Side-chain replacements in a minibinder against TsaE

The target was TsaE, a tRNA threonylcarbamoyladenosine biosynthesis protein from Eubacteriales.

Target sequence: MPKEIIKIKTHSEKETFELGRKFSQDLQAGDTISLEGDLGTGKTALTKGIAVGLGISKPITSPTFTLVNSYTGKWILNHFDVYRVNEADELLEIGWEEYFNDDTICIIEWGDRILDILPENTIHIRLERDDKETDSRIIFIERQVIKC

Starting binder sequence: SEAEEREREALERLNEVLEELRRERGASFTVLYYIRELLLGVISELTADEAEEAARALFFKYGNVVYYEVDMGDLDEIRRRIREALREYRRAQ

A model of the two together, with the target as the first chain:
């Protein structure tokens, strides 16, 4: 499938948060986002920005140990962290598919650990540190080409 | 304030143009996001008419590209890209 990529450089946690807030305006119910990148690359900051952009006022914390936290805003946001998942089948066994529907947006931290069970039209966001600028992040957003 | 009202009007015009590009030109999510990101960086410097022309110029130049780059902290580069797109767009008119 043809893909489009945008590479964005941010220079602070605040800019990464604002990127998430602005990005949320292009999301639709039913969208899935995979957040990819090592610890400390800003996945949670980006998620917090998206959540604010969706009108969620509750504090967002990474659900590393709870697997999923759900929030209500413009749509329901299901925030997963699959870092501790060893096999994709573990998610299938708990019926995780019920979190993906036409009323929700799903954000999956460490989604690259479970690529084989993600929806085909998943938006992949990869975050990297910039070796030369400690507060900077390089953020790639990859999406299938969708013409309206 | 007058500055805040001018910026609001430019934002409204930008959003109108982006929706038109989506609906009537089939613009992809990615190119619309790119245009928006660039112009938000300098939106306070633009009138509504300037924002509209810049958005159309950016779409003219980048509408068929599949890879985009932006540095959110590099306003001089953003301004340069906008000026280049405007020059090419106006030349093609």
């Amino acid at each position: 499938m043809p893909k489009e990529i945008i590479k964005i450089k941010t220079h602070s946690e605040k800019e990464t948060f604002e990127l998430g807030r602005k990005f949320s305006q292009d999301l639709q119910a039913g969208d899935t986002i995979s957040l990819e990148g090592d610890l400390g690359t800003g996945k949670t900051a980006l998620t917090k920005g998206i959540a604010v952009g969706l009108g969620i006022s509750k504090p967002i914390t990474s659900p590393t140990f709870t697997l999923v936290n759900s929030y209500t805003g413009k749509w329901i946001l299901n925030h997963f962290d699959v870092y501790r998942v060893n096999e994709a089948d573990e998610l299938l066994e708990i019926g995780w598919e019920e979190y993906f529907n036409d009323d929700t947006i799903c954000i999956i931290e460490w989604g690259d650990r479970i690529l084989d069970i993600l929806p085909e039209n998943t938006i992949h966001i990869r975050l990297e540190r910039d070796d030369k600028e400690t507060d900077s992040r390089i953020i790639f957003i990859e999406r299938q080409v969708i013409k309206c | 304030s007058e500055a805040e009202e001018r910026e609001r009007e430019a934002l409204e015009r930008l959003n109108e143009v982006l929706e038109e590009l989506r609906r009537e030109r089939g613009a992809s999510f990615t190119v619309l996001y790119y245009i928006r990101e660039l112009l938000l960086g300098v939106i306070s410097e633009l009138t509504a008419d300037e924002a509209e022309e810049a958005a159309r110029a950016l779409f003219f130049k980048y509408g068929n590209v599949v890879y985009y780059e932006v540095d959110m902290g590099d306003l001089d580069e953003i301004r340069r890209r906008i000026r280049e797109a405007l020059r090419e767009y106006r030349r093609a008119q």

All structures and outcomes described here were computed, and none was measured.

The first variant carried A27W, in a binder loop where alanine only grazed the target's I146 and C148. With A27W in place, predicted binding fell. The variant could not be placed on the target with confidence, so any explanation was tentative, but tryptophan may have been too bulky to sit beside the end of the target chain. The starting design remained the baseline.

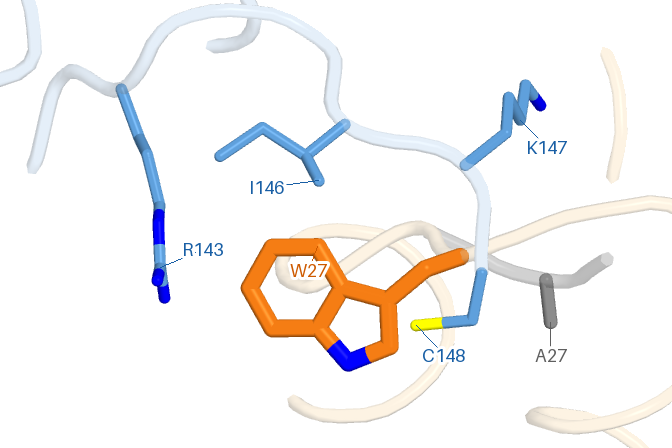
A27W laid onto the baseline's pose, with the old side chain in gray, the new one in orange and target residues R143, I146, K147 and C148 in blue. Here and below, any dashes link polar atoms that lie close in one sampled model; a bond that most other predictions lack is treated as absent in the text.

Y68V changed the binder's first strand, where Y68 made backbone hydrogen bonds to the target's I5 and K7 and rested against its I6. Against the baseline, the Y68V variant tied on predicted affinity and was not kept. Valine preserved all of those contacts, although some packing shifted nearby. The position probably worked mainly through its backbone, with little need for an aromatic ring.

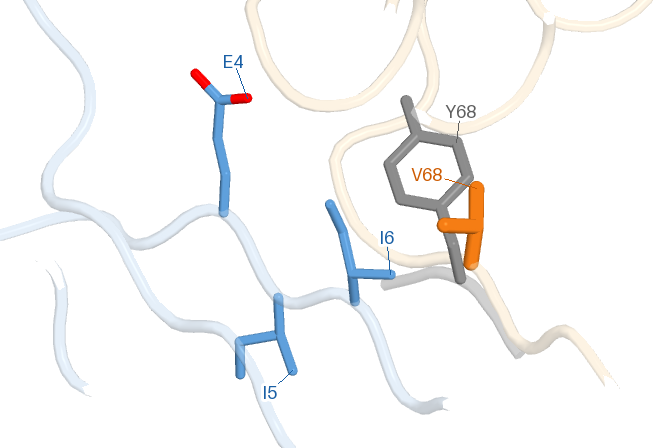
Y68V beside target residues E4, I5 and I6.

Further along that strand, D71Q replaced an aspartate that lay against the target's K9 and H11 and hydrogen-bonded to the histidine. The computed verdict on D71Q was reduced binding. No reliable pose emerged, which left the new contacts unknown. Glutamine is longer and uncharged, and either difference could have spoiled the fit.

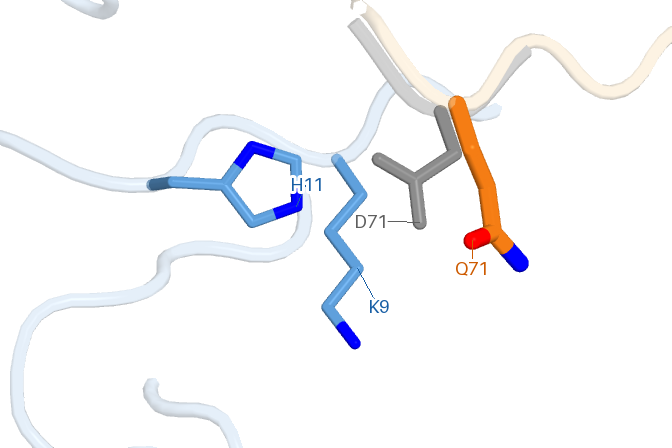
D71Q beside target residues K9 and H11.

F29Y added a hydroxyl to a ring in the binder's second helix that packed against the target's F23, D26 and R143. This replacement tended to leave predicted binding alone, and the baseline kept phenylalanine. Tyrosine gave up the target's F23 and D26, retained R143, reached I146 and C148, and hydrogen-bonded to Q28. It seemed to have traded one set of contacts for another of similar worth.

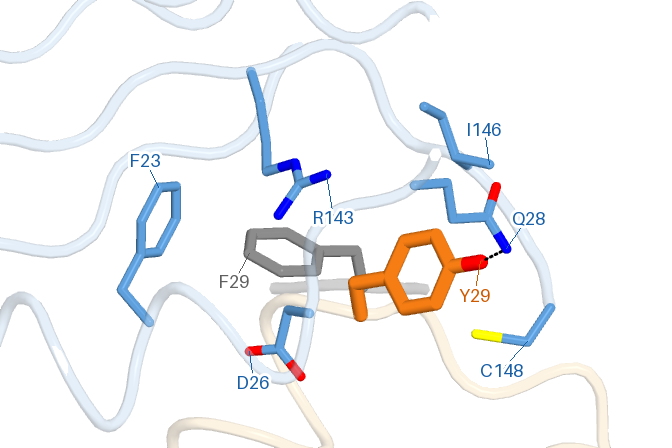
F29Y among target residues F23, D26, Q28, R143, I146 and C148.

In the same helix, Y34F removed the hydroxyl from a tyrosine that leaned on the target's I6. Once the binder acquired Y34F, the modelled complex was about as stable as before, so the baseline stood. Phenylalanine still met I6, though the binder's V70 lost touch with the target's I8. The hydroxyl apparently contributed little.

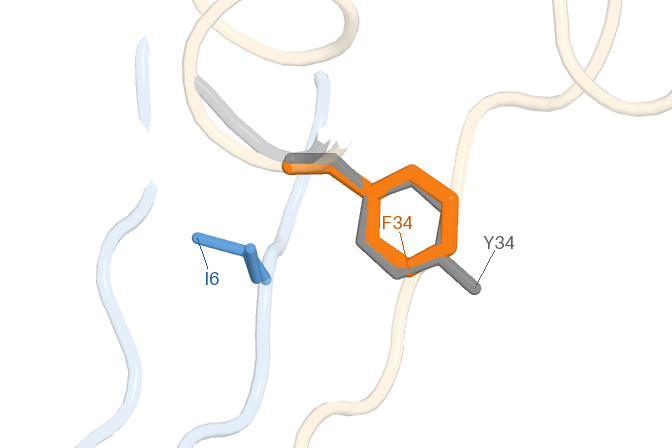
Y34F next to target residue I6.

S28F put a large ring in the loop before the second helix, where serine hydrogen-bonded to the target's E4. The predicted outcome was a large loss of affinity, and the variant had no dependable position on the target. Phenylalanine's side chain cannot make serine's hydrogen bond, and its oily bulk was probably a poor match for a spot beside a glutamate.

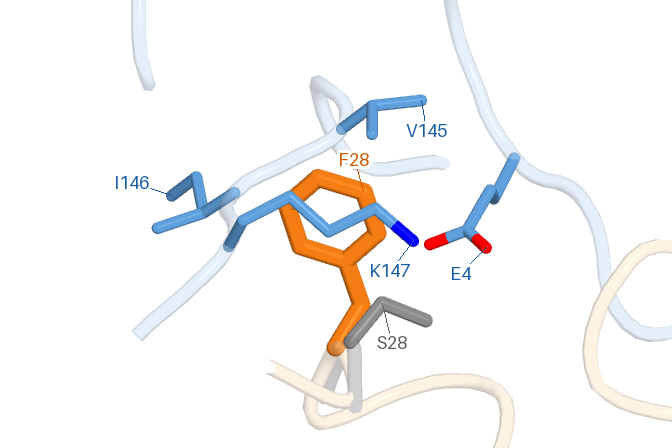
S28F laid onto the baseline's pose, near target residues E4, V145, I146 and K147.

T30G removed a side chain near the start of the second helix, where threonine hydrogen-bonded to the target's E4 and touched both E4 and I6. With T30G in place, predicted binding rose, and this variant became the baseline. Glycine bonded to E4 through its backbone, while the binder's Y34 lost contact with I6. Backbone amides at the start of a helix are good partners for a carboxylate, and removing the side chain may have given E4 easier access to them.

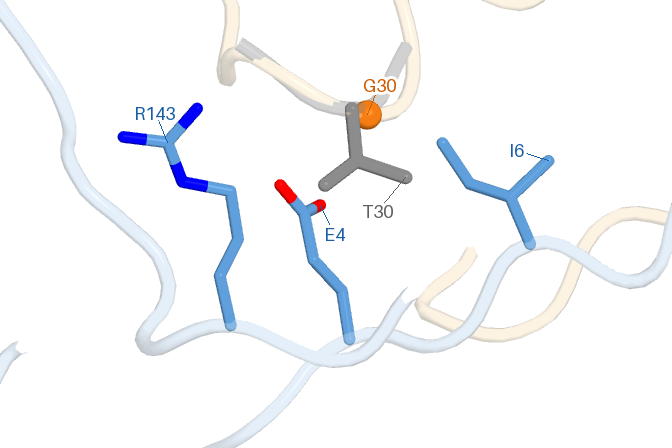
T30G with target residues E4, I6 and R143.

M72Q altered the loop after the binder's first strand, where methionine packed against the target's I8 and made a backbone hydrogen bond to K9. Against the new baseline, the M72Q variant lost on predicted affinity. Glutamine kept neither interaction and only brushed the target's K9, E15 and K22. Its polar amide was probably a poor substitute for methionine against a hydrophobic surface.

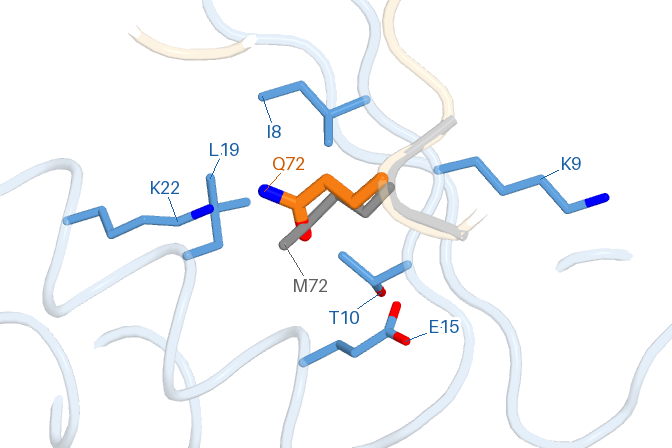
M72Q among target residues I8, K9, T10, E15, L19 and K22.

E37I exchanged a charged residue in the second helix, which formed a salt bridge with the target's K22, for a branched hydrophobic one. The computed verdict on E37I was greatly improved binding, and it joined T30G in the baseline. Isoleucine settled against the target's I8 and L19. The binder's Y33 left I8, reached the target's I141 and hydrogen-bonded to the backbone of L19. The binder's R36 also gained a hydrogen bond to the target's Q25, while binder R22 lost target C148. Covering a hydrophobic patch was likely worth more than the salt bridge, though these neighboring changes may have helped too.

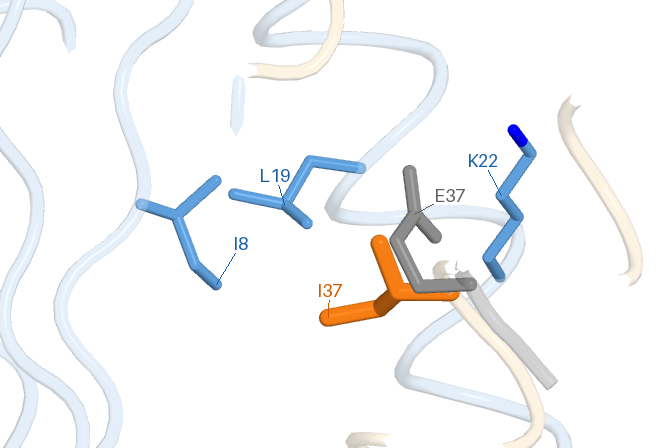
E37I with target residues I8, L19 and K22.

V70I added one carbon to a binder strand residue that touched the target's I8 and made backbone hydrogen bonds to K7 and K9. This replacement tended to worsen predicted binding. Isoleucine held the same contacts, but the binder's I37 lost I8 and touched the target's K22 instead. The two binder side chains may have competed for the same space over I8.

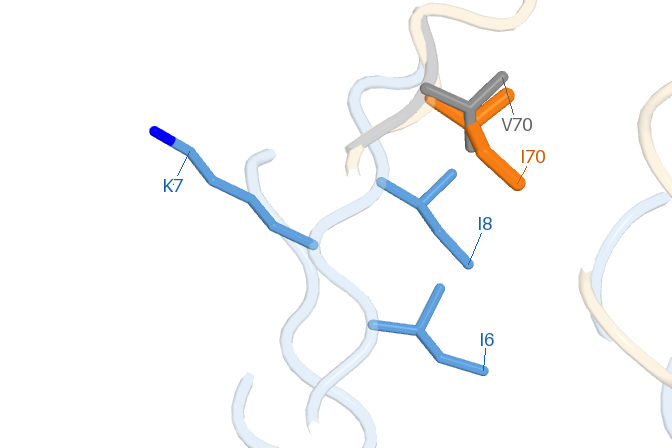
V70I alongside target residues I6, K7 and I8.

G73H introduced a side chain at a binder loop glycine that made only glancing contact with the target's H11 and E15. When the binder acquired G73H, the modelled complex became less stable. Histidine packed against both residues and hydrogen-bonded to E15, but the binder's M72 came away from the target's L19. That hydrophobic contact, or the backbone freedom of glycine, may have mattered more than the added interactions.

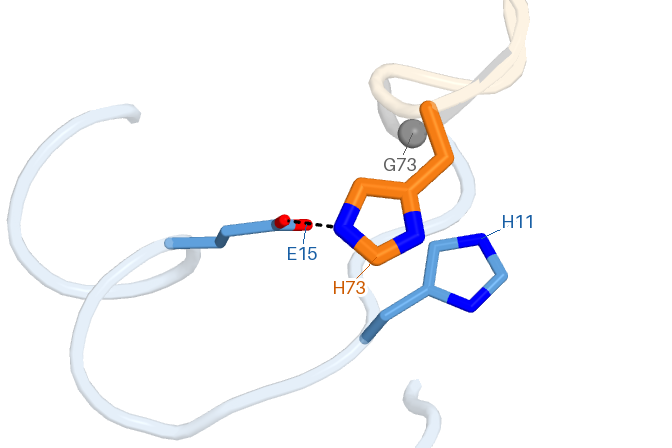
G73H beside target residues H11 and E15.

D71A shortened the binder aspartate that sat against the target's K9 and hydrogen-bonded to its H11. Here the prediction was a large loss of affinity. Alanine scarcely reached either residue, and a new hydrogen bond from the backbone of the binder's M72 to H11 did not compensate. Together with D71Q, this suggested that the site favored aspartate's particular combination of length and charge.

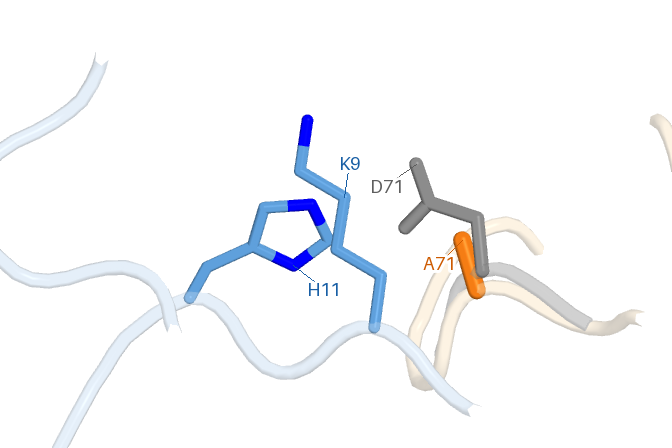
D71A beside target residues K9 and H11.

V66T changed the loop leading into the binder's first strand, where valine touched the target's E4 and made a backbone hydrogen bond to I5. With V66T in place, predicted binding stayed roughly level, and valine was retained. Threonine has nearly the same shape and reproduced both contacts, so a little extra polarity seemed harmless here.

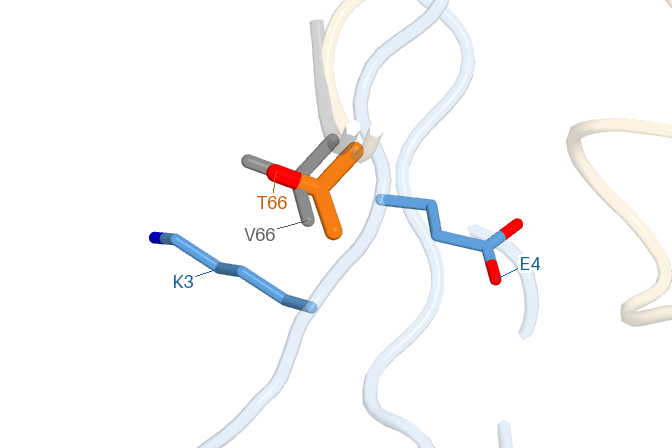
V66T near target residues K3 and E4.

Y33L put a smaller, nonaromatic side chain in the second helix. In the baseline, tyrosine contacted the target's I6, L19, K22, F23, D26 and I141, and hydrogen-bonded to the backbone of L19. The Y33L variant won on predicted affinity by a wide margin and became the baseline. Leucine touched only I6, F23 and I141, all hydrophobic. The contacts alone did not explain the gain, but leucine may have fitted with less crowding and no hydroxyl to bury.

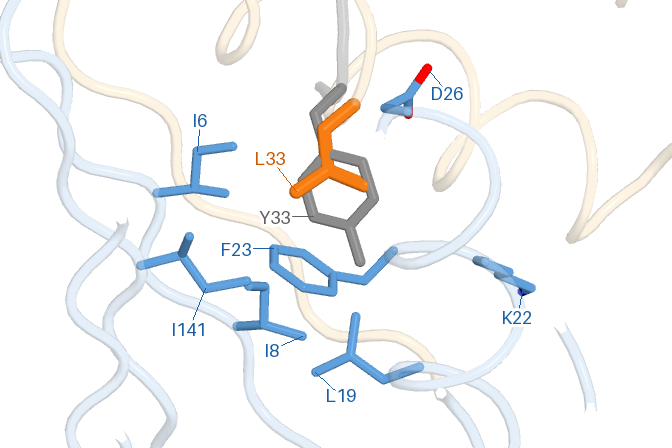
Y33L among target residues I6, I8, L19, K22, F23, D26 and I141.

M72V shortened the binder's loop methionine, which by then lay against the target's I8, L19 and K22 and still made its backbone bond to K9. The computed verdict on M72V was essentially unchanged binding, so methionine stayed. Valine kept the bond to K9 and packed against the target's T10 and E15 instead. Set beside M72Q, this suggested that the position accepted different nonpolar shapes as long as the backbone pairing survived.

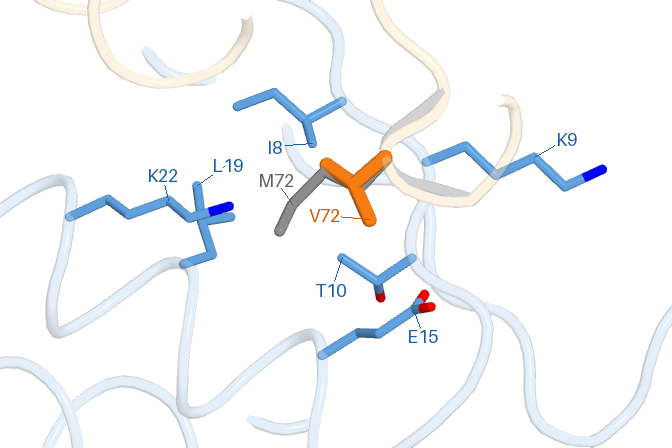
M72V among target residues I8, K9, T10, E15, L19 and K22.

The best design in the series carried T30G, Y33L and E37I. It was predicted to bind far better than the starting design, and its interface was modelled with confidence.

Final binder sequence: SEAEEREREALERLNEVLEELRRERGASFGVLLYIRILLLGVISELTADEAEEAARALFFKYGNVVYYEVDMGDLDEIRRRIREALREYRRAQ

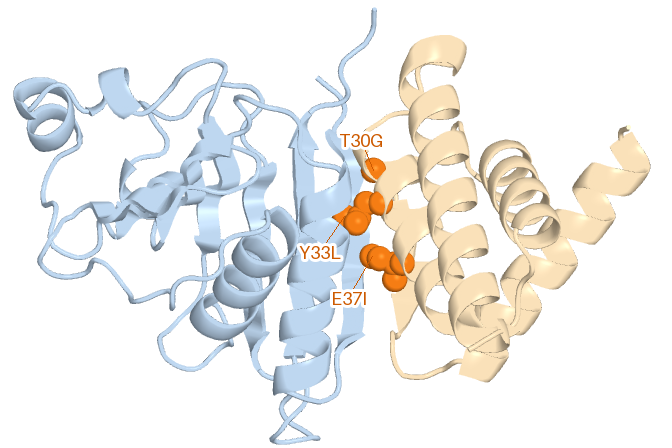
The final complex, with the target in pale blue, the binder in pale orange and the replacements T30G, Y33L and E37I as orange spheres.

Overall, the predictions favored a binder that paired a strand with the target's strand and laid a helix over the neighboring hydrophobic surface. Binder positions 66, 68, 70 and 72 supplied backbone hydrogen bonds to the target's I5, K7 and K9. Valine or threonine served at 66, tyrosine or valine at 68, and nonpolar methionine or valine at 72. Position 70 preferred valine to the larger isoleucine, and 71 preferred aspartate facing the target's K9 and H11.

On the binder's helix, the predictions favored medium-sized aliphatic side chains, with leucine at 33 against the target's I6, F23 and I141, and isoleucine at 37 against its I8 and L19. Either aromatic ring tried at 29 was acceptable, while serine at 28 and glycine at 30 suited hydrogen bonding to the target's E4. The choices to avoid, by these predictions, were bulky rings at binder positions 27, 28 and 73, tyrosine at 33, glutamate at 37, glutamine at 72, and losing the aspartate at 71.